User: The target is a HEPN domain-containing protein from Verrucomicrobiota.

Target sequence: MTDIELTRALERGEIASQNFHHASHLHVAWVYLSESSSVKQAADKMRNTLRAFASAAGKLEKYHETITLFWVHLLSAARARAGRRSLEEIVHANPRLLEKNFPLTYYSRERLFSETARTSWVEPDLKPLSIDAITFCSSSSPGDTSDRALSR

Starting minibinder: LKPASEYSLKELKILAREYQIYDYSEEETLELVNVLEEAIENAPESEKAELQKAYDMAFKIYLEVKNGQ

Backbone model:
Amino acid sequence: MTDIELTRALERGEIASQNFHHASHLHVAWVYLSESSSVKQAADKMRNTLRAFASAAGKLEKYHETITLFWVHLLSAARARAGRRSLEEIVHANPRLLEKNFPLTYYSRERLFSETARTSWVEPDLKPLSIDAITFCSSSSPGDTSDRALSR
Amino acid sequence: LKPASEYSLKELKILAREYQIYDYSEEETLELVNVLEEAIENAPESEKAELQKAYDMAFKIYLEVKNGQ
Repeated sequence: MTDIELTRALERGEIASQNFHHASHLHVAWVYLSESSSVKQAADKMRNTLRAFASAAGKLEKYHETITLFWVHLLSAARARAGRRSLEEIVHANPRLLEKNFPLTYYSRERLFSETARTSWVEPDLKPLSIDAITFCSSSSPGDTSDRALSR
Repeated sequence: LKPASEYSLKELKILAREYQIYDYSEEETLELVNVLEEAIENAPESEKAELQKAYDMAFKIYLEVKNGQ
């Protein structure tokens, strides 16, 4: 299934929760960034789609605004600096993007998992998120980060 | 996860919220339920109500993960 096919199926409510994983989030955000005239437009699409997905599953409380917007902004910055590179190439150069908990580099657990962060955007408290958060001249590329696979 | 005695009430509430947001396995979620059960057993009475809320959240998540197959 292509990332465009995934995105349209998600919008139509055809993706079961057990088949939607962190990598799925990255692909959908990438599609919206590619289709949108601005980061704000991509973020709005991502919010609307993920809220609808969570609501249809009866789990609207699982939707997380700060995490959602974090990834949209991070991928936007990565896309802007990557030239013509694909999402796969960017992830290969920055394998920490596959770590669902990567936002904890920037947020304490207390802030990230607060109700305020779940319902609205809050700023990071550990490290500022900047356009330089992802490097493509990567002398420090993590490369071989091992992570436990999500069953969903 | 650490033994229940190594967490504060605040930390256990944060963990339950983390498990609501991120997808963890049935085994990982059951482990959180067991940690919270142990915490309730050993807690001062003044903390048991708040721990029960965290336990109820974790147990609901565990059942959802178990039944989502």

All structures and binding changes here are computed predictions, not experimental observations.

The first round is Y22S. In the binder's loop after helix 1, Y22 lies against target I67, K100, N101 and F113 and hydrogen-bonds to the K100 backbone. Is the replacement a predicted improvement or a regression?

Advisor: A large predicted regression. The binder no longer has a reliable placement on the target. Serine keeps a hydroxyl but loses the ring, so it probably can neither cover this partly nonpolar patch nor reach the K100 backbone. The starting design remains the parent, the best design so far.

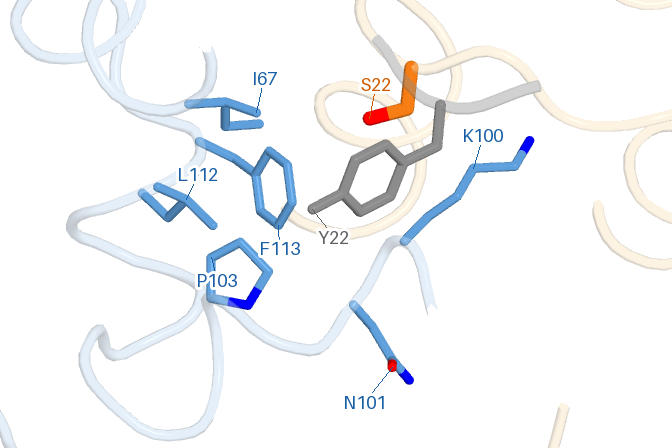
Y22S, with the old side chain gray, the new one orange, and target residues including I67, K100, N101 and F113 blue. Each close-up shows one of several predicted models, with close polar atoms joined by dashes; the text goes by what most predictions agree on, which may be fewer bonds.

User: In the same loop, Y24 rests against target K100. What is the predicted binding consequence of Y24D?

Advisor: Decline, so the parent stays. D24 makes no lasting target contact, and binder I21 loses its contact with target F113. An acid might seem a good partner for lysine, but the ring likely does more by lying along its hydrocarbon stem and steadying the loop.

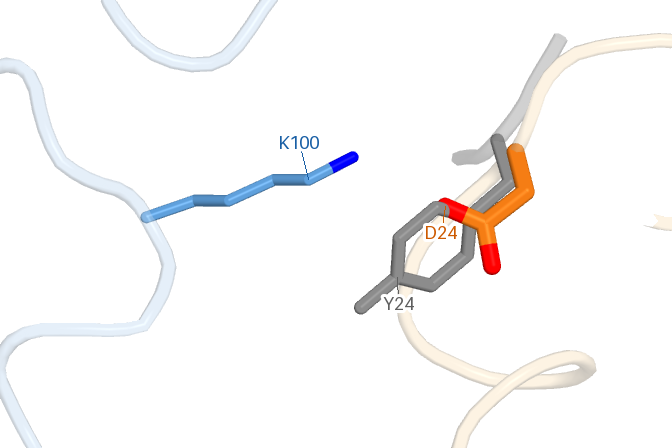
Y24D beside target K100.

User: Next is D23V+Y24N+E64Q. Binder D23 forms a salt bridge with target K62 and a backbone hydrogen bond to target K100, which Y24 also touches. E64, in helix 3, grazes target K59. What is the expected effect on binding?

Advisor: It is expected to diminish binding sharply, and the parent is kept. No dependable bound arrangement emerges. Losing the salt bridge and the ring together may unseat the loop, but the damage cannot be assigned to any one replacement.

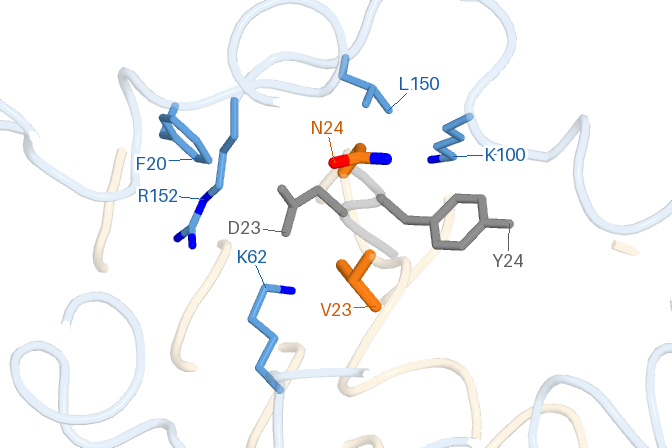
D23V and Y24N laid onto the parent's pose, with target residues including K62 and K100.

User: E18, in binder helix 1, makes a salt bridge with target R109 and leans on target F113. What's the modelled binding outcome of E18M?

Advisor: A large reduction, with the binder's modelled position now uncertain. Methionine could offer F113 a nonpolar surface but cannot pair with arginine's charge, which suggests that the salt bridge matters. E18 stays.

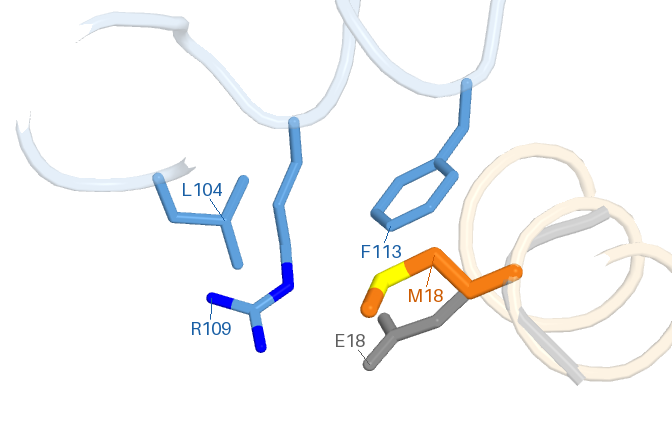
E18M overlaid on the parent's pose, near target L104, R109 and F113.

User: In binder helix 2, E28 forms a salt bridge with target R148. Is E28D predicted to improve on the parent or fall behind it?

Advisor: It is predicted to fall behind and is dropped. D28 has no stable partner on the target. Aspartate carries the same charge but is one carbon shorter, probably too short to hold R148.

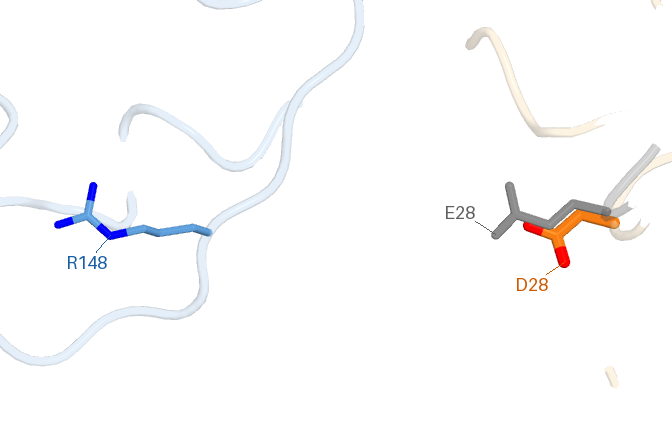
E28D with target R148.

User: E18D similarly shortens the binder glutamate that meets target R109 and F113. How would you sum up the binding prediction?

Advisor: A steep decline, so the parent is unchanged. The variant finds no convincing docked position. Negative charge alone seems insufficient here: glutamate's length likely lets it reach R109 while its stem lies against F113.

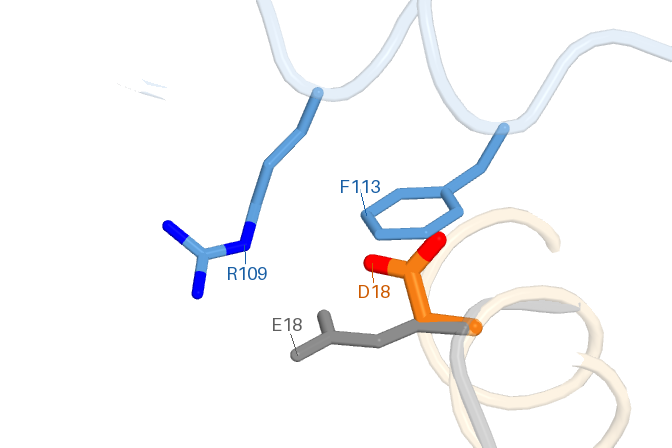
E18D superimposed on the parent's pose, with target R109 and F113.

User: F59, in binder helix 3, has no consistent contact with the target. What effect is expected from F59K?

Advisor: It is expected to enhance binding, and this variant becomes the parent. The new lysine has no consistent target contact either, so the contacts do not explain the gain. Lysine may simply suit this part of the helix better than a hydrophobic ring.

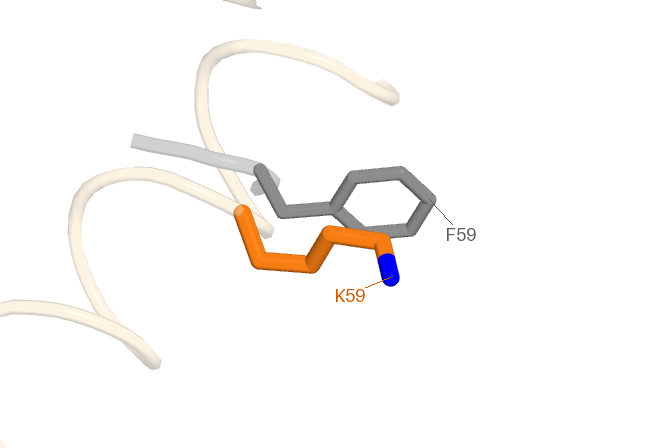
F59K, with no target residue close enough to draw.

User: I14, in binder helix 1, nestles against target R109, E110 and F113. What's the predicted outcome of I14A?

Advisor: A reduction in predicted binding, so the parent keeps I14. Alanine only skims those three residues. Its methyl group presumably leaves empty some of the space that isoleucine fills.

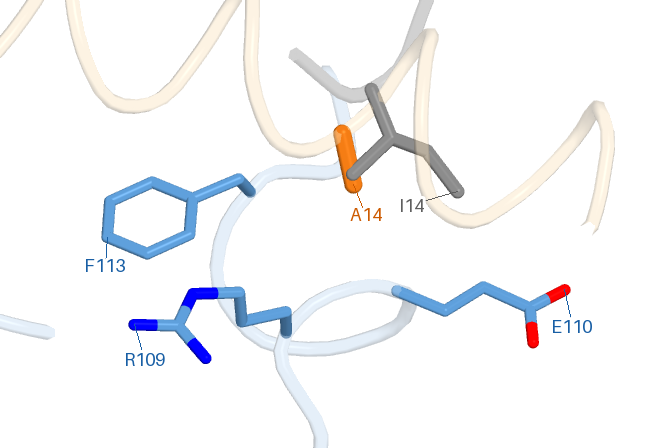
I14A facing target R109, E110 and F113.

User: One turn along that helix, R17 lies against target F113. Is R17I a modelled improvement or a regression?

Advisor: Neither; its modelled binding is on par with the parent's, and it is not adopted. I17 still contacts F113, and binder E64 gains a salt bridge with target K59. The position seems to supply mainly nonpolar surface, which either isoleucine or arginine's stem can provide.

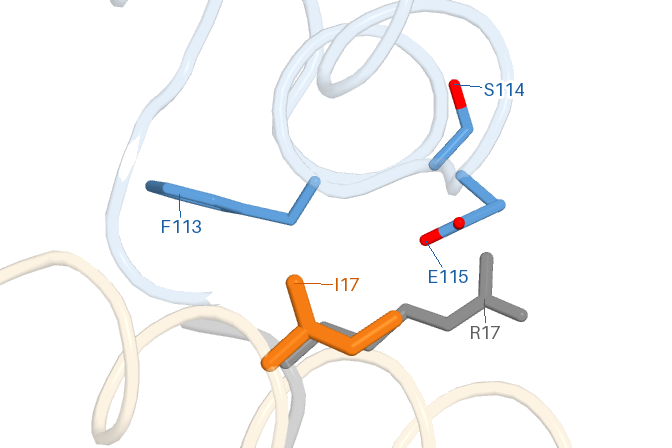
R17I with target F113, S114 and E115.

User: Now comes I14A+R17I+I21V, all in helix 1. I14 touches target R109, E110 and F113, and R17 touches F113. I21 sits against target K62, H64, F113 and R118, with a backbone hydrogen bond to K62. What is the computed consequence for binding?

Advisor: Improvement, and all three replacements join F59K in the parent. A14 only brushes its neighbours, while I17 spreads across target F113, S114 and E115. V21 keeps the backbone bond to K62, but its packing narrows to H64. Elsewhere, binder Y22 loses contact with target N101, and binder E64 comes near the like-charged target E61.

Alone, I14A is unfavorable and R17I neutral, while I21V is not tried separately, so none can take the credit. The smaller side chains may together let the helix settle differently against the target.

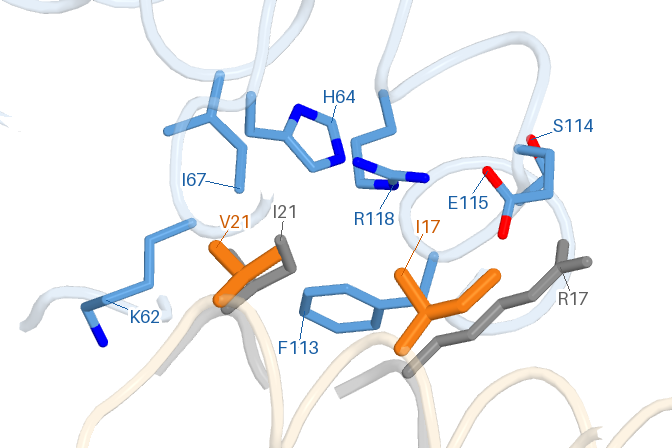
I21V and R17I among target residues including K62, H64, F113, S114 and E115.

User: In this parent, E18 still pairs with target R109 and touches target F113. Briefly, what is E18K expected to do?

Advisor: It is expected to weaken binding greatly and is not kept. No trustworthy placement of the binder emerges. Lysine puts a positive charge by R109, probably turning attraction into repulsion.

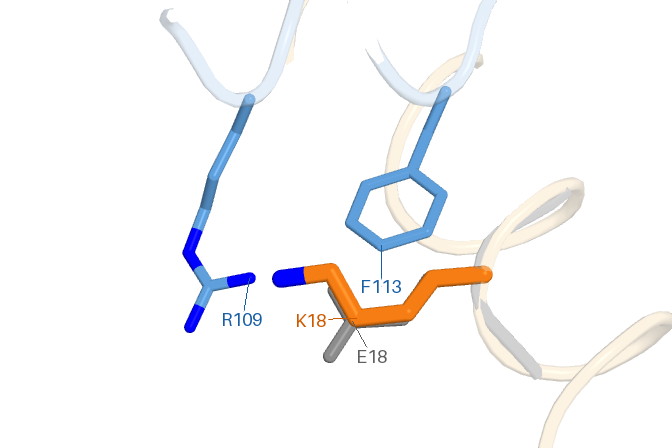
E18K laid onto the parent's pose, beside target R109 and F113.

User: E18I puts a branched hydrophobic residue in place of that same partner of target R109 and F113. What's the predicted outcome?

Advisor: A large reduction in predicted binding, so E18 stays. The bound arrangement is again unresolved. As with methionine, nonpolar surface near F113 apparently cannot substitute for a well-placed carboxylate.

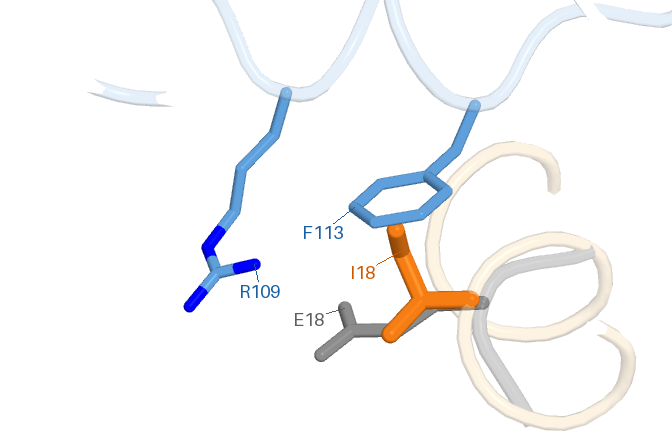
E18I overlaid on the parent's pose, with target R109 and F113.

User: Back in the binder loop, D23 has its salt bridge with target K62. Does D23W raise or lower predicted binding?

Advisor: Neither; it is predicted to perform about like the parent, which keeps D23. W23 gives up the salt bridge and only grazes target K100. Binder V21 loses its backbone bond to K62 but gains contact with target R118, and binder Q20 gains a hydrogen bond to the backbone of target E61. These gains may offset the losses.

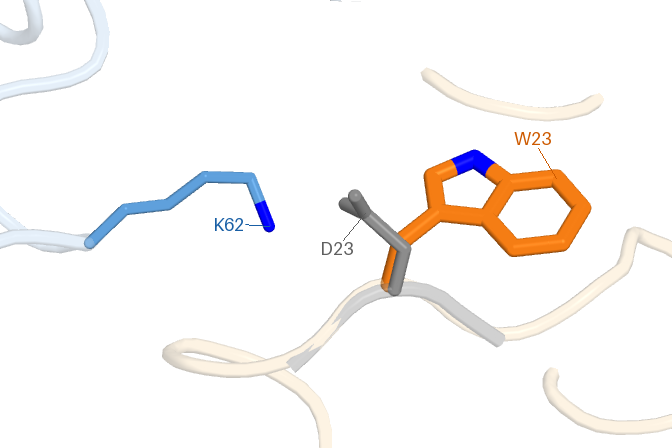
D23W near target K62.

User: Q69, at the binder's C-terminal end, makes only glancing contact with target K59. What binding change is computed for Q69V?

Advisor: Essentially none, so it is not carried forward. V69 makes a backbone hydrogen bond to target K59, but a bond at a presumably mobile chain end may be worth little.

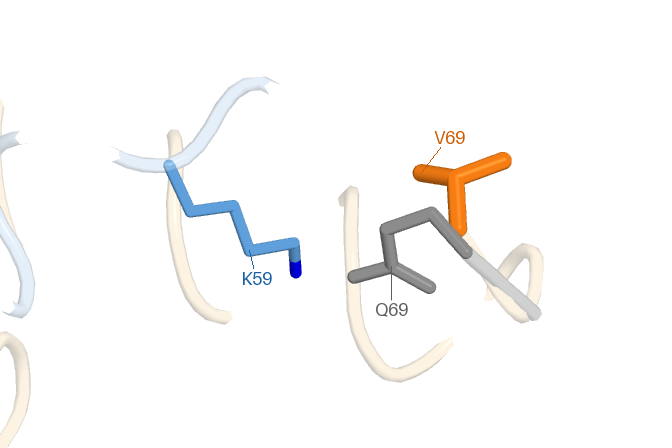
Q69V beside target K59.

User: I40, in binder helix 2, has no persistent target contact. What is the expected effect of I40V?

Advisor: It is expected to strengthen binding, and the replacement enters the parent. V40 also lacks a persistent target contact, but binder V21 now meets target R118. Removing a methyl group might adjust how the binder's helices fit together, though that explanation is indirect and uncertain.

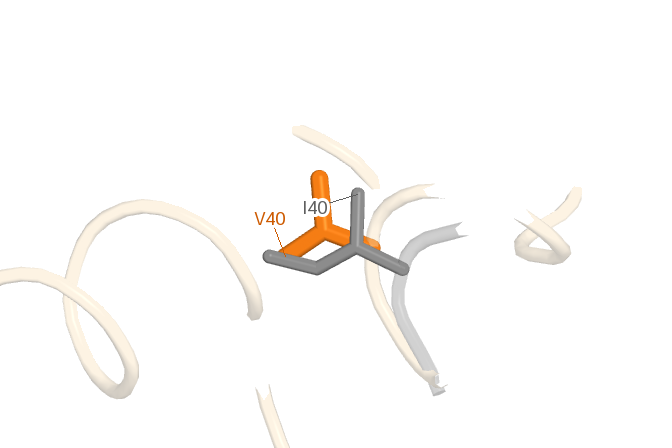
I40V, with no target residue near enough to show.

User: E18D is now made on this parent, where E18 still bridges to target R109 and rests on target F113. What's the modelled outcome?

Advisor: A large reduction in modelled binding, and the parent stands. Once more the binder has no reliable placement. The replacements gathered elsewhere apparently do not make up for aspartate's shorter reach.

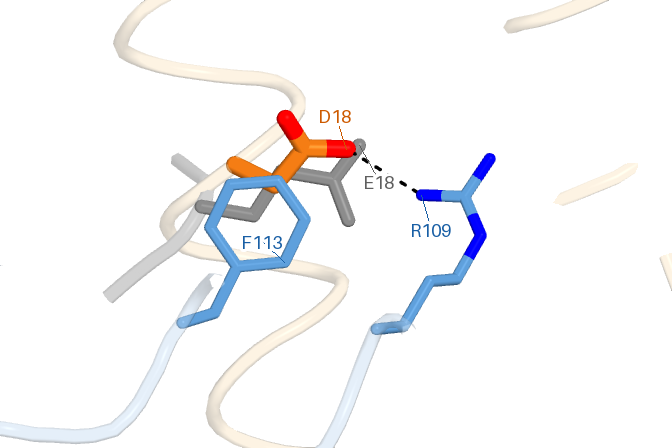
E18D with target R109 and F113.

User: Which design is best overall?

Advisor: The one carrying I14A+R17I+I21V+I40V+F59K. It is predicted to bind far better than the starting design, and its interface is modelled with confidence.

Final sequence: LKPASEYSLKELKALAIEYQVYDYSEEETLELVNVLEEAVENAPESEKAELQKAYDMAKKIYLEVKNGQ

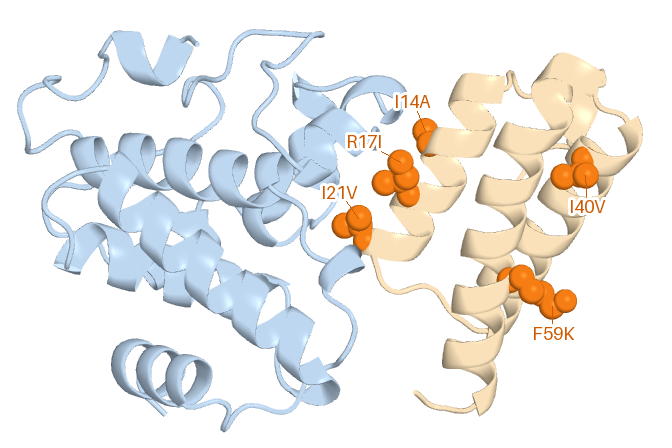
The whole final complex, with the target pale blue, the binder pale orange, and side chains that differ from the start as orange spheres.

User: What does this target want from a binder?

Advisor: The predictions favor an interface built on binder helix 1 and the following loop, gathered around target F113. The clearest preference is glutamate at binder position 18, with both the charge and the length to pair with target R109. Tyrosine at 22 is strongly favored over serine, covering target I67, K100 and F113 and bonding to the K100 backbone.

Compact nonpolar side chains at binder positions 14, 17 and 21 are favored as a set, with I17 against target F113, S114 and E115, and V21 against target H64 and R118. Around them, binder K10, D23, K60 and E64 form salt bridges with target E110, K62, E61 and K59, respectively, and binder Q20 makes a backbone bond to target K62. Of these five, only D23 is replaced alone, and it tolerates tryptophan. Away from the contacts, valine at binder position 40 and lysine at 59 each improve predicted binding.

The predictions argue against shortening, neutralizing or reversing the charge of binder E18, stripping the ring from Y22, or trimming I14 to alanine on its own. They also disfavor Y24D and E28D in the starting design, although neither position is among the final design's main contacts.